# Shaping a minibinder against uracil-DNA glycosylase

Let's begin with a leucine. It sits on a loop of bacterial uracil-DNA glycosylase, the repair enzyme that removes uracil from DNA, and our starting 65-residue minibinder gathered several side chains around it. The structures and binding effects you'll meet here, however believable, were all computed rather than measured.

The target: MKISIPKNWIEAFKKNNLDTNLDLPIKNISKELEDNKKIAPNINNIFRAFELCEYESTKVVIFGQDPYFQSGYANGLAFSVNEHIPTPASLKNIYSEIKNDIGILHNSIGCLEGWAKDGVLLLNSSLTVEISKPGSHSKIGWHKFITNVVKLLSNKKNIVFILWGNHAQSFKHLINQNENLVLCSSHPSPLSAHRGFFGNKHFSKCNQYLADKKIQPIKW

The starting binder: MSKSELYDYLKDFIKEDGYSEDGFDDVFQVLYDAYDDNPDISDFDDLEDLYDYFLKAFLKYKRSQ

Predicted structure:
Amino acid sequence: MKISIPKNWIEAFKKNNLDTNLDLPIKNISKELEDNKKIAPNINNIFRAFELCEYESTKVVIFGQDPYFQSGYANGLAFSVNEHIPTPASLKNIYSEIKNDIGILHNSIGCLEGWAKDGVLLLNSSLTVEISKPGSHSKIGWHKFITNVVKLLSNKKNIVFILWGNHAQSFKHLINQNENLVLCSSHPSPLSAHRGFFGNKHFSKCNQYLADKKIQPIKW
Amino acid sequence: MSKSELYDYLKDFIKEDGYSEDGFDDVFQVLYDAYDDNPDISDFDDLEDLYDYFLKAFLKYKRSQ
């Protein structure tokens, strides 16, 4: 099975002397598919975040953990679901904070492809999961790839890294905070959002930083 | 917090209609997303045991309808 990130990303990795480390997770996924296991997202969408958000256009990274493990939900973008799927609880809370922070109203549609095309890398730390088995691919080799994506974007500079929750914040030490903006809060899940996600104002803070760097702000 | 208390806290996400795998999995997604970030729920030793407990509670609710 031959899948990879787009050429523009591969060229960026090479220029920065970083290995993608994609061989191991792809080998493990190939074996699971041969064993008739059900994997999310669809194989054509595993790298969707990188396809919609090119390296040079990347302005913001929002970290997720796993793809949605529910059948048919995951579309390859963190927090985002396929168009016919009701908006998940964490994304409802994200939309609520956007409304309170910058006054933008979202309907019940949970597809975030518009953000990705506008320069938001919606990045899960594991790009795959076995259906109905949350966390099942945390150790198949995605961590080394994602580590080097973070290093690559830290070297690009003028990136906003949005780290919701302790899992996302485990990547913080890889980011040069003198050259990038790091925004941390609790996770938007209903079980953690009261611990600092609500009221974090990350969307206005993100756009202020981008404007100060003369970078076109994100249309949230 | 006990498993029963956590289930009661999540019941607003569970009470929507009869059993479907999507409905139950949506509740567990809420829990999974907060697992590392909420110390009240990170005391559980095994997410698989917690998944099984919540699935059992959800099926009991479905039978009562």
């Amino acid at each position: 099975m031959k899948i990879s990130i787009p050429k523009n990303w591969i060229e960026a990795f090479k220029k920065n002397n970083l290995d993608t480390n994609l061989d191991l997770p792809i080998k493990n996924i190939s074996k699971e598919l041969e064993d008739n296991k059900k994997i999310a997202p669809n194989i054509n969408n595993i790298f969707r975040a990188f396809e919609l958000c090119e390296y040079e256009s990347t302005k913001v990274v929002i970290f997720g953990q796993d793809p949605y493990f529910q059948s048919g939900y995951a579309n390859g973008l963190a927090f985002s679901v396929n168009e016919h799927i009701p908006t998940p609880a964490s994304l409802k809370n994200i939309y609520s904070e956007i409304k309170n922070d910058i006054g933008i109203l979202h309907n019940s549609i949970g597809c975030l492809e518009g953000w990705a095309k506008d320069g938001v890398l919606l990045l899960n730390s594991s790009l795959t999961v076995e259906i109905s088995k949350p966390g099942s691919h945390s150790k198949i080799g995605w961590h080394k790839f994602i580590t080097n994506v973070v290093k690559l974007l830290s070297n690009k500079k003028n990136i906003v890294f949005i780290l919701w929750g302790n899992h996302a914040q485990s990547f913080k030490h890889l980011i040069n905070q003198n050259e990038n903006l790091v925004l941390c809060s609790s996770h938007p899940s209903p079980l953690s959002a009261h611990r600092g996600f609500f009221g974090n104002k990350h969307f206005s803070k993100c756009n202020q930083y981008l404007a100060d760097k003369k970078i076109q702000p994100i249309k949230w | 917090m006990s498993k029963s208390e956590l289930y009661d806290y999540l019941k607003d996400f569970i009470k929507e209609d009869g059993y479907s795998e999507d409905g139950f999995d949506d509740v567990f997604q809420v829990l999974y997303d907060a697992y590392d970030d909420n110390p009240d729920i990170s005391d559980f030793d095994d997410l698989e045991d917690l998944y099984d407990y919540f699935l059992k509670a959800f099926l009991k609710y479905k039978r009562s309808q």

Residues named from Q65 upward belong to the target, and lower numbers to the binder. Our leucine, L191, met Y9 from the binder's first helix and V30, L31 and A34 from its second. That second helix also reached F69 and P134, and the following loop engaged R195. A script chose the mutations, always applying them to the current lead, the best design up to that point.

## D33->Q/P39->Y

In the second helix, D33 hydrogen-bonded to S90 and leaned on H187, while P39 in the loop rested against R195. The mutations yielded a binder predicted to grip the target less firmly than the starting design, which remained the lead. Q33 kept both contacts, but Y39 left R195 and only grazed L191. Losing either the proline's rigidity or the aspartate's charge may have mattered.

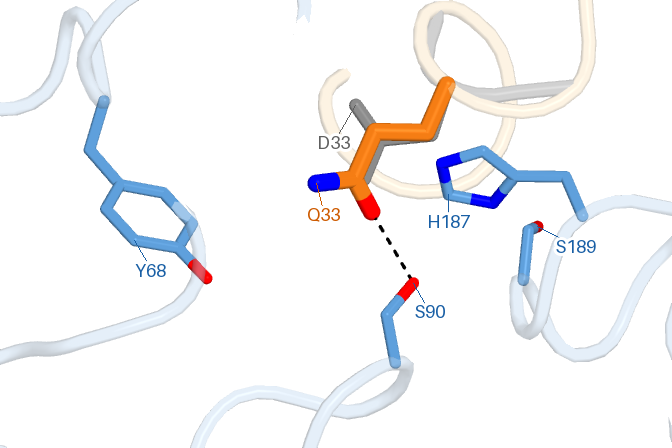
D33->Q near Y68, S90, H187 and S189, with the old side chain gray, the new one orange and target residues blue. Only one of the repeated predictions is pictured each time, with dashes for its possible hydrogen bonds; a bond that most other predictions lack is treated as absent in the text.

## Y32->M/S42->N

Y32, in the second helix, hydrogen-bonded to Q65, D66 and the G135 backbone and touched P134; S42, in the loop, had no lasting contact. Against the target, this variant performed better in the predictions and became the current lead. M32 lay against F69 and P134, Y51 reached P134, Q29 left F69, and N42 stayed clear. Perhaps a flexible, nonpolar side chain suited this patch, since hydrogen bonds must repay the cost of displacing water.

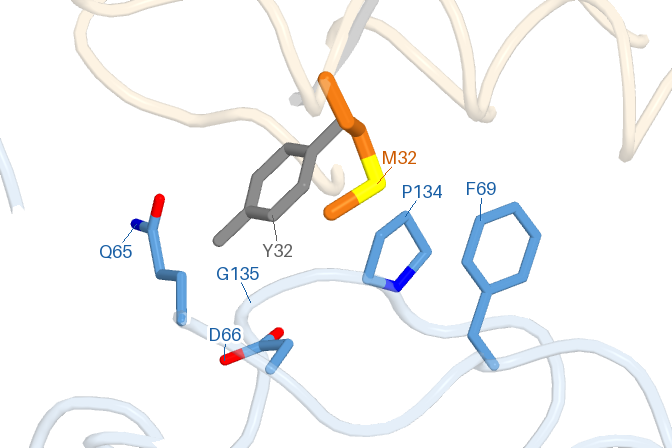
Y32->M beside the target's Q65, D66, F69, P134 and G135.

## S4->T/V30->M

S4, in the first helix, had no stable partner on the target. V30, in the second, touched P190 and L191 and hydrogen-bonded to S189 through its backbone. As a result of these mutations, a great deal of predicted affinity was gained, and both were carried forward.

M30 kept the valine's contacts and extended to A89. T4 settled against K133 and hydrogen-bonded to the P134 backbone, while K3 reached G135 and Y7 met F69 and P134, which M32 released. Both the longer side chain and the newly docked first helix plausibly helped, though their contributions couldn't be separated.

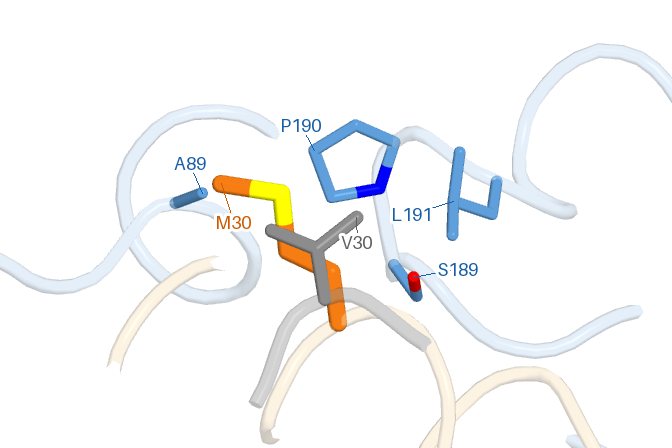
V30->M among the target's A89, S189, P190 and L191.

## D25->E/Y53->K

D25, in the second helix, lay against F69 and Q70, and Y53, in the third, brushed L191. The substitutions reduced predicted affinity, so the lead stood. E25 kept the same partners, and K53 made no lasting contact. So small a change at the interface didn't readily explain the result.

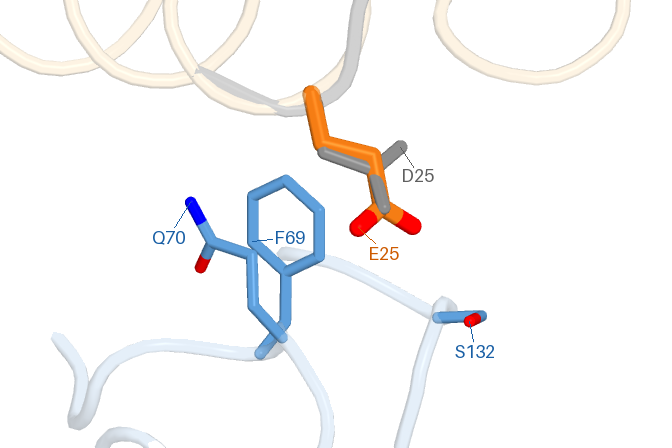
D25->E beside the target's F69, Q70 and S132.

## D37->Y/I41->L

D37, ending the second helix, touched G165 and hydrogen-bonded to R195 and the backbones of N166 and H187. I41, in the loop, rested on L191. With these mutations, the modelled complex seemed much more loosely bound than the current lead. Neither new residue held the target, the binder shifted, and K3 and T4 lost contacts. A bulky tyrosine probably couldn't replace a small carboxylate accepting hydrogen bonds from the backbone.

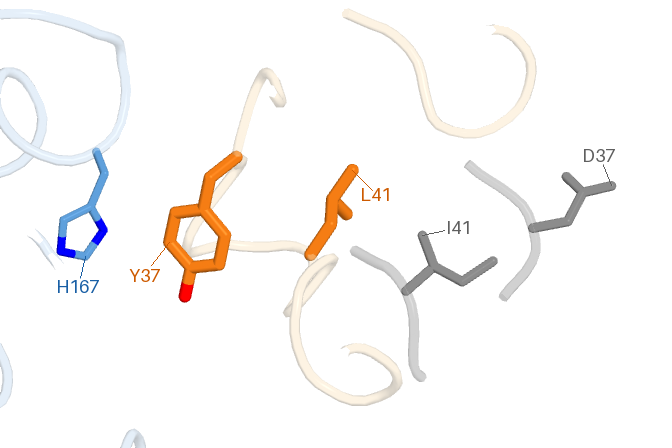
D37->Y/I41->L near the target's H167, with the old binder laid onto the new pose.

## D36->E/N38->D

Where the second helix met the loop, the D36 backbone hydrogen-bonded to N166, while N38 bonded to the L191 backbone and touched R195. For this variant, binding was expected to be far weaker than the current lead's. E36 engaged H167, D38 lost its partners, and the binder moved, giving up first-helix contacts. Aspartate lacks asparagine's hydrogen-bond donor, which may have broken the link to L191.

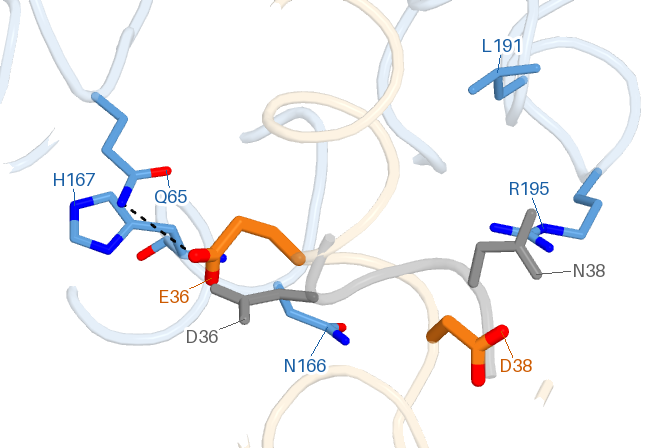
D36->E/N38->D with the target's Q65, N166, H167, L191 and R195.

## L31->E/D33->E

Midway along the second helix, L31 touched L191, and D33 engaged S90 and H187. The mutations yielded a binder predicted to hold on far less firmly than the current lead. Both glutamates kept those contacts, yet K3 and T4 lost theirs with G135 and K133. A charge beside a nonpolar leucine was probably costly even while the two still touched.

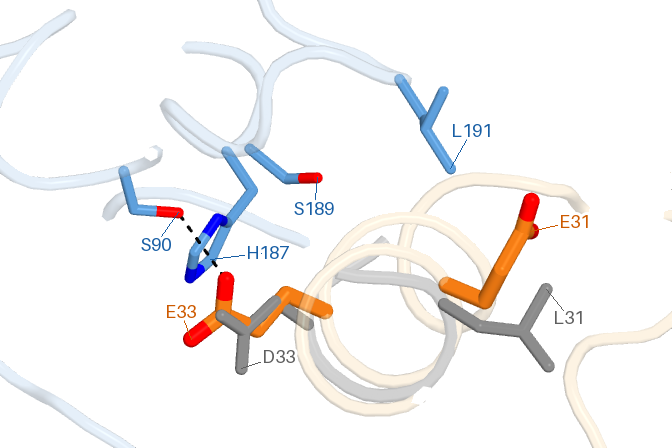
L31->E/D33->E beside the target's S90, H187, S189 and L191.

## L31->E/D36->K

Here L31, the neighbour of L191, changed together with D36, whose backbone bonded to N166. In the predictions, this variant performed far worse than the current lead. E31 only skimmed the leucine's loop, K36 had no steady partner, and M30 came off P190 and L191. Glutamate at position 31 was again a suspect, although it was never tested alone.

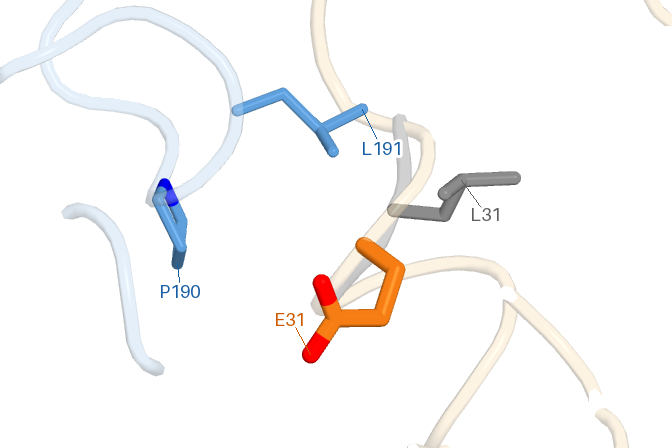
L31->E near the target's P190 and L191, with the old binder laid onto the new pose.

## T4->K/D25->I

T4 tied the first helix to K133 and P134, and D25 lay against F69 and Q70. As a result of the mutations, much of the current lead's predicted affinity was lost. I25 kept its partners, but K4 let go, K3 and Y7 lost contacts, and the binder shifted. A long, positive side chain may have been unwelcome beside the target's K133.

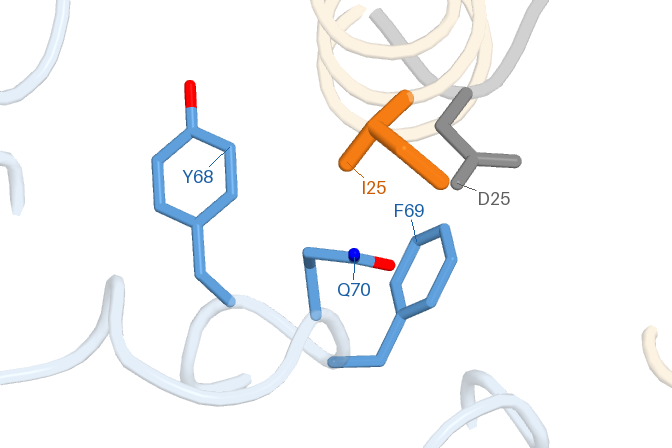
D25->I beside the target's Y68, F69 and Q70.

## T4->R/L31->N

This design altered both T4, at K133 and P134, and L31, at L191. The substitutions sharply reduced predicted affinity relative to the current lead. The binder couldn't be placed reliably, so there were no new contacts to interpret. A positive charge near K133 and the loss of a nonpolar leucine were both possible causes.

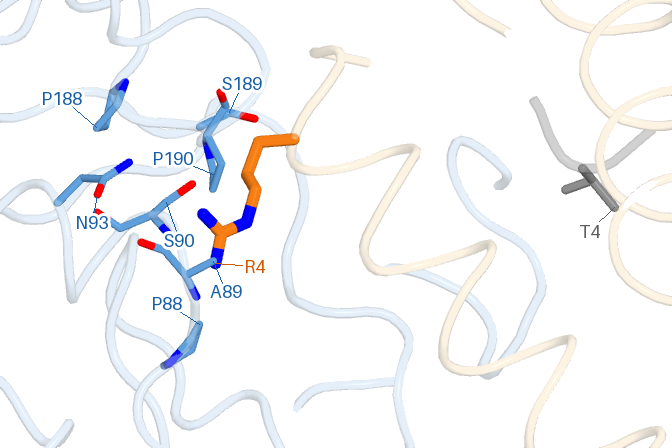
T4->R, with the variant laid onto the earlier design's pose, near target residues including A89, S90, N93 and P190.

## D33->A/D36->S

Of these two second-helix aspartates, D33 engaged S90 and H187, and D36 bonded to N166. With both replaced, the modelled complex seemed far looser than the current lead. A33 still touched H187 but lost S90, while S36 kept N166 and added a bond to the H167 backbone. The binder shifted and shed first-helix contacts, which may have outweighed that gain.

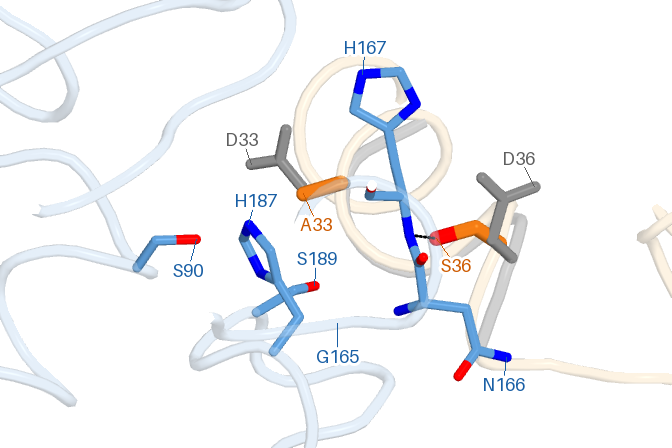
D33->A/D36->S among the target's S90, G165, N166, H167, H187 and S189.

## Q29->N/L31->K

In the current lead's second helix, Q29 lay against the rings of Y68 and F69, and L31 against L191. For this variant, binding was expected to be much weaker. No trustworthy arrangement of the complex emerged, so we can only speculate that asparagine fell short of the rings or that lysine disturbed a nonpolar position.

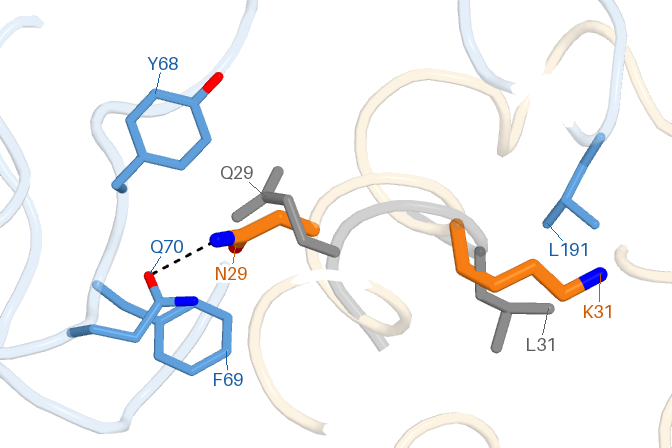
Q29->N/L31->K with the target's Y68, F69, Q70 and L191.

## D36->S/N38->H

Recall that D36 bonded to N166, and N38 engaged the L191 backbone and R195. These mutations yielded a binder computed to grip much less firmly than the current lead. S36 added contacts with H167, but H38 merely brushed R195, and K3 and T4 lost contacts. Like aspartate earlier, histidine failed to keep the bond to L191, suggesting that asparagine's particular geometry mattered.

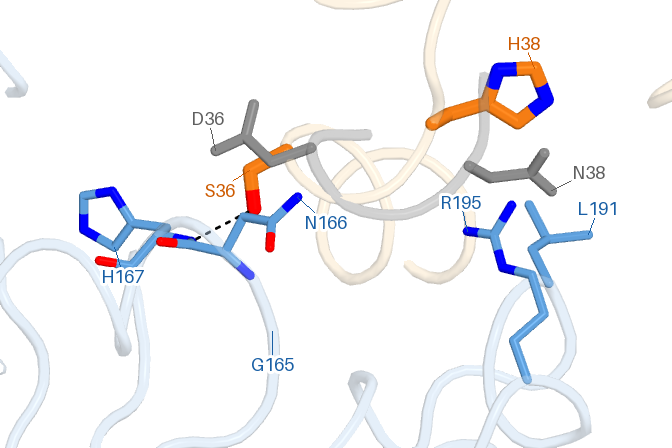
D36->S/N38->H beside the target's G165, N166, H167, L191 and R195.

## F28->M/M30->I

From the second helix, F28 spanned F69 and P134, while M30 covered A89, P190 and L191. Against the target, this variant was predicted to perform far worse than the current lead. I30 preserved the methionine's contacts, but M28 hardly reached F69, and first-helix contacts fell away. The missing aromatic ring looked the likelier cause.

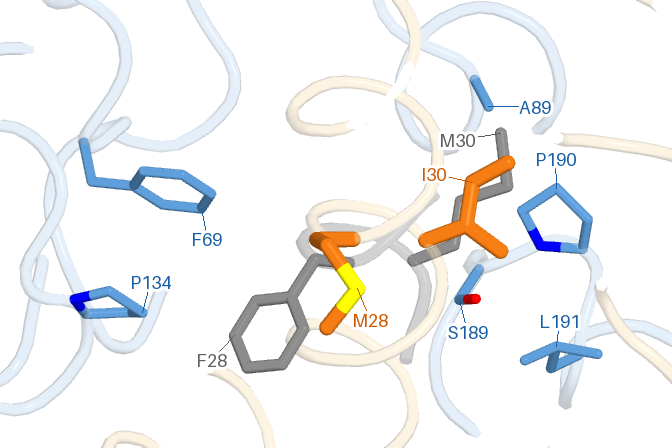
F28->M/M30->I among the target's F69, A89, P134, S189, P190 and L191.

## K3->E/Y53->F

K3, early in the first helix, rested on P134 and G135, and Y53 grazed L191. As a result of these mutations, predicted affinity fell far below the current lead's. Neither new residue held the target, and T4 lost its hydrogen bonds to P134. Glutamate, with a shorter nonpolar stem than lysine, may have sat poorly against the proline.

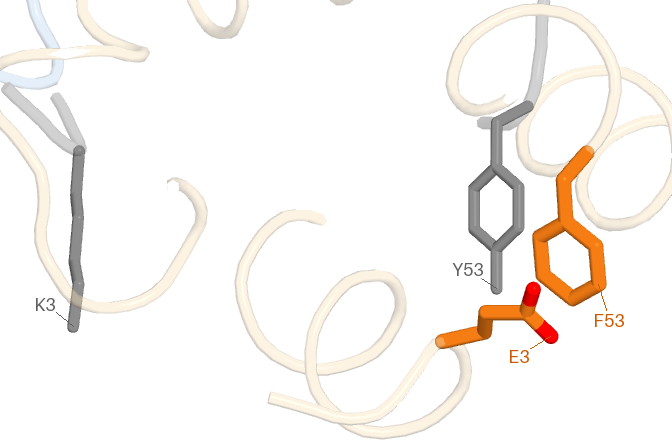
K3->E/Y53->F, with the old binder laid onto the new pose and no target residue close enough to draw.

## I41->V/Y53->W

Both positions bordered L191, with I41 resting on it and Y53 just reaching it. The substitutions greatly reduced predicted affinity compared with the current lead. Neither V41 nor W53 kept contact, and K3 and T4 slipped. Valine may have been too short, or tryptophan too bulky for the binder's own packing.

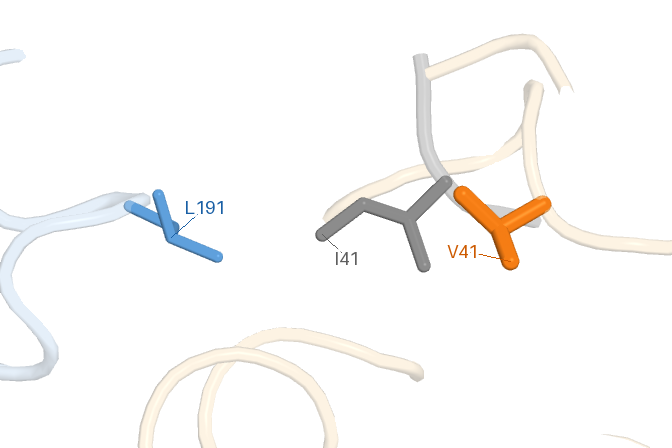
I41->V beside the target's L191.

## K3->F/I14->L

In the first helix, K3 touched P134 and G135, while I14 had no regular target contact. With these mutations, the modelled complex seemed more tightly bound, and this design became the current lead. F3 lay against P134, and L14 stayed off the interface. M32 returned to P134, D37 gained a hydrogen bond to N166 and N38 one to R195, although L31 left L191 and D37 left R195. Aromatic rings pack well against proline, which could explain why phenylalanine fared differently from glutamate, but L14 may have helped indirectly.

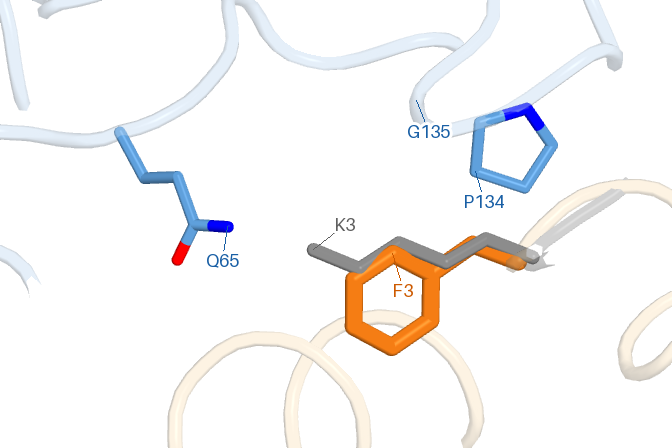
K3->F near the target's Q65, P134 and G135.

## K3->F/S4->T/I14->L/V30->M/Y32->M/S42->N

Together, these mutations made the best design overall, with a confidently modelled interface and predicted binding far stronger than at the start.

The final binder: MSFTELYDYLKDFLKEDGYSEDGFDDVFQMLMDAYDDNPDINDFDDLEDLYDYFLKAFLKYKRSQ

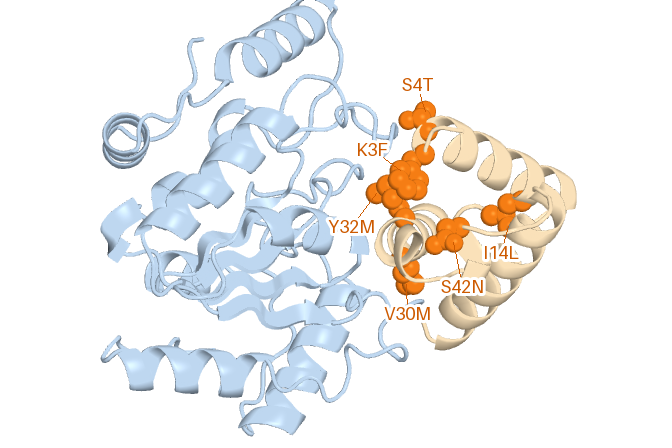
The whole final complex, with the target pale blue, the binder pale orange and side chains that differ from the start as orange spheres.

So what did this target want? Because mutations came in pairs, lessons about single positions remain inferences. The predictions favored nonpolar cover over two target patches. Around F69 and P134, that meant aromatic rings at binder positions 3, 7 and 28, methionine at 32, and threonine at 4 to hydrogen-bond with the P134 backbone. Around our leucine, L191, it meant methionine at 30, alanine at 34 and isoleucine at 41.

Alongside these patches, the predictions favored compact polar residues: D26 at Q70 and Y73, D37 at N166 and H187, N38 at the L191 backbone, and D40 in a salt bridge with R195. They also favored retaining D25, D33, D36 and Y53. They disfavored glutamate at 3, long positive side chains at 4, a bulky ring at 37, and polar or charged residues at 31, where leucine may also have supported the binder's own fold. Above all, they favored keeping the first helix docked, since its contacts were lost in most of the weakest designs.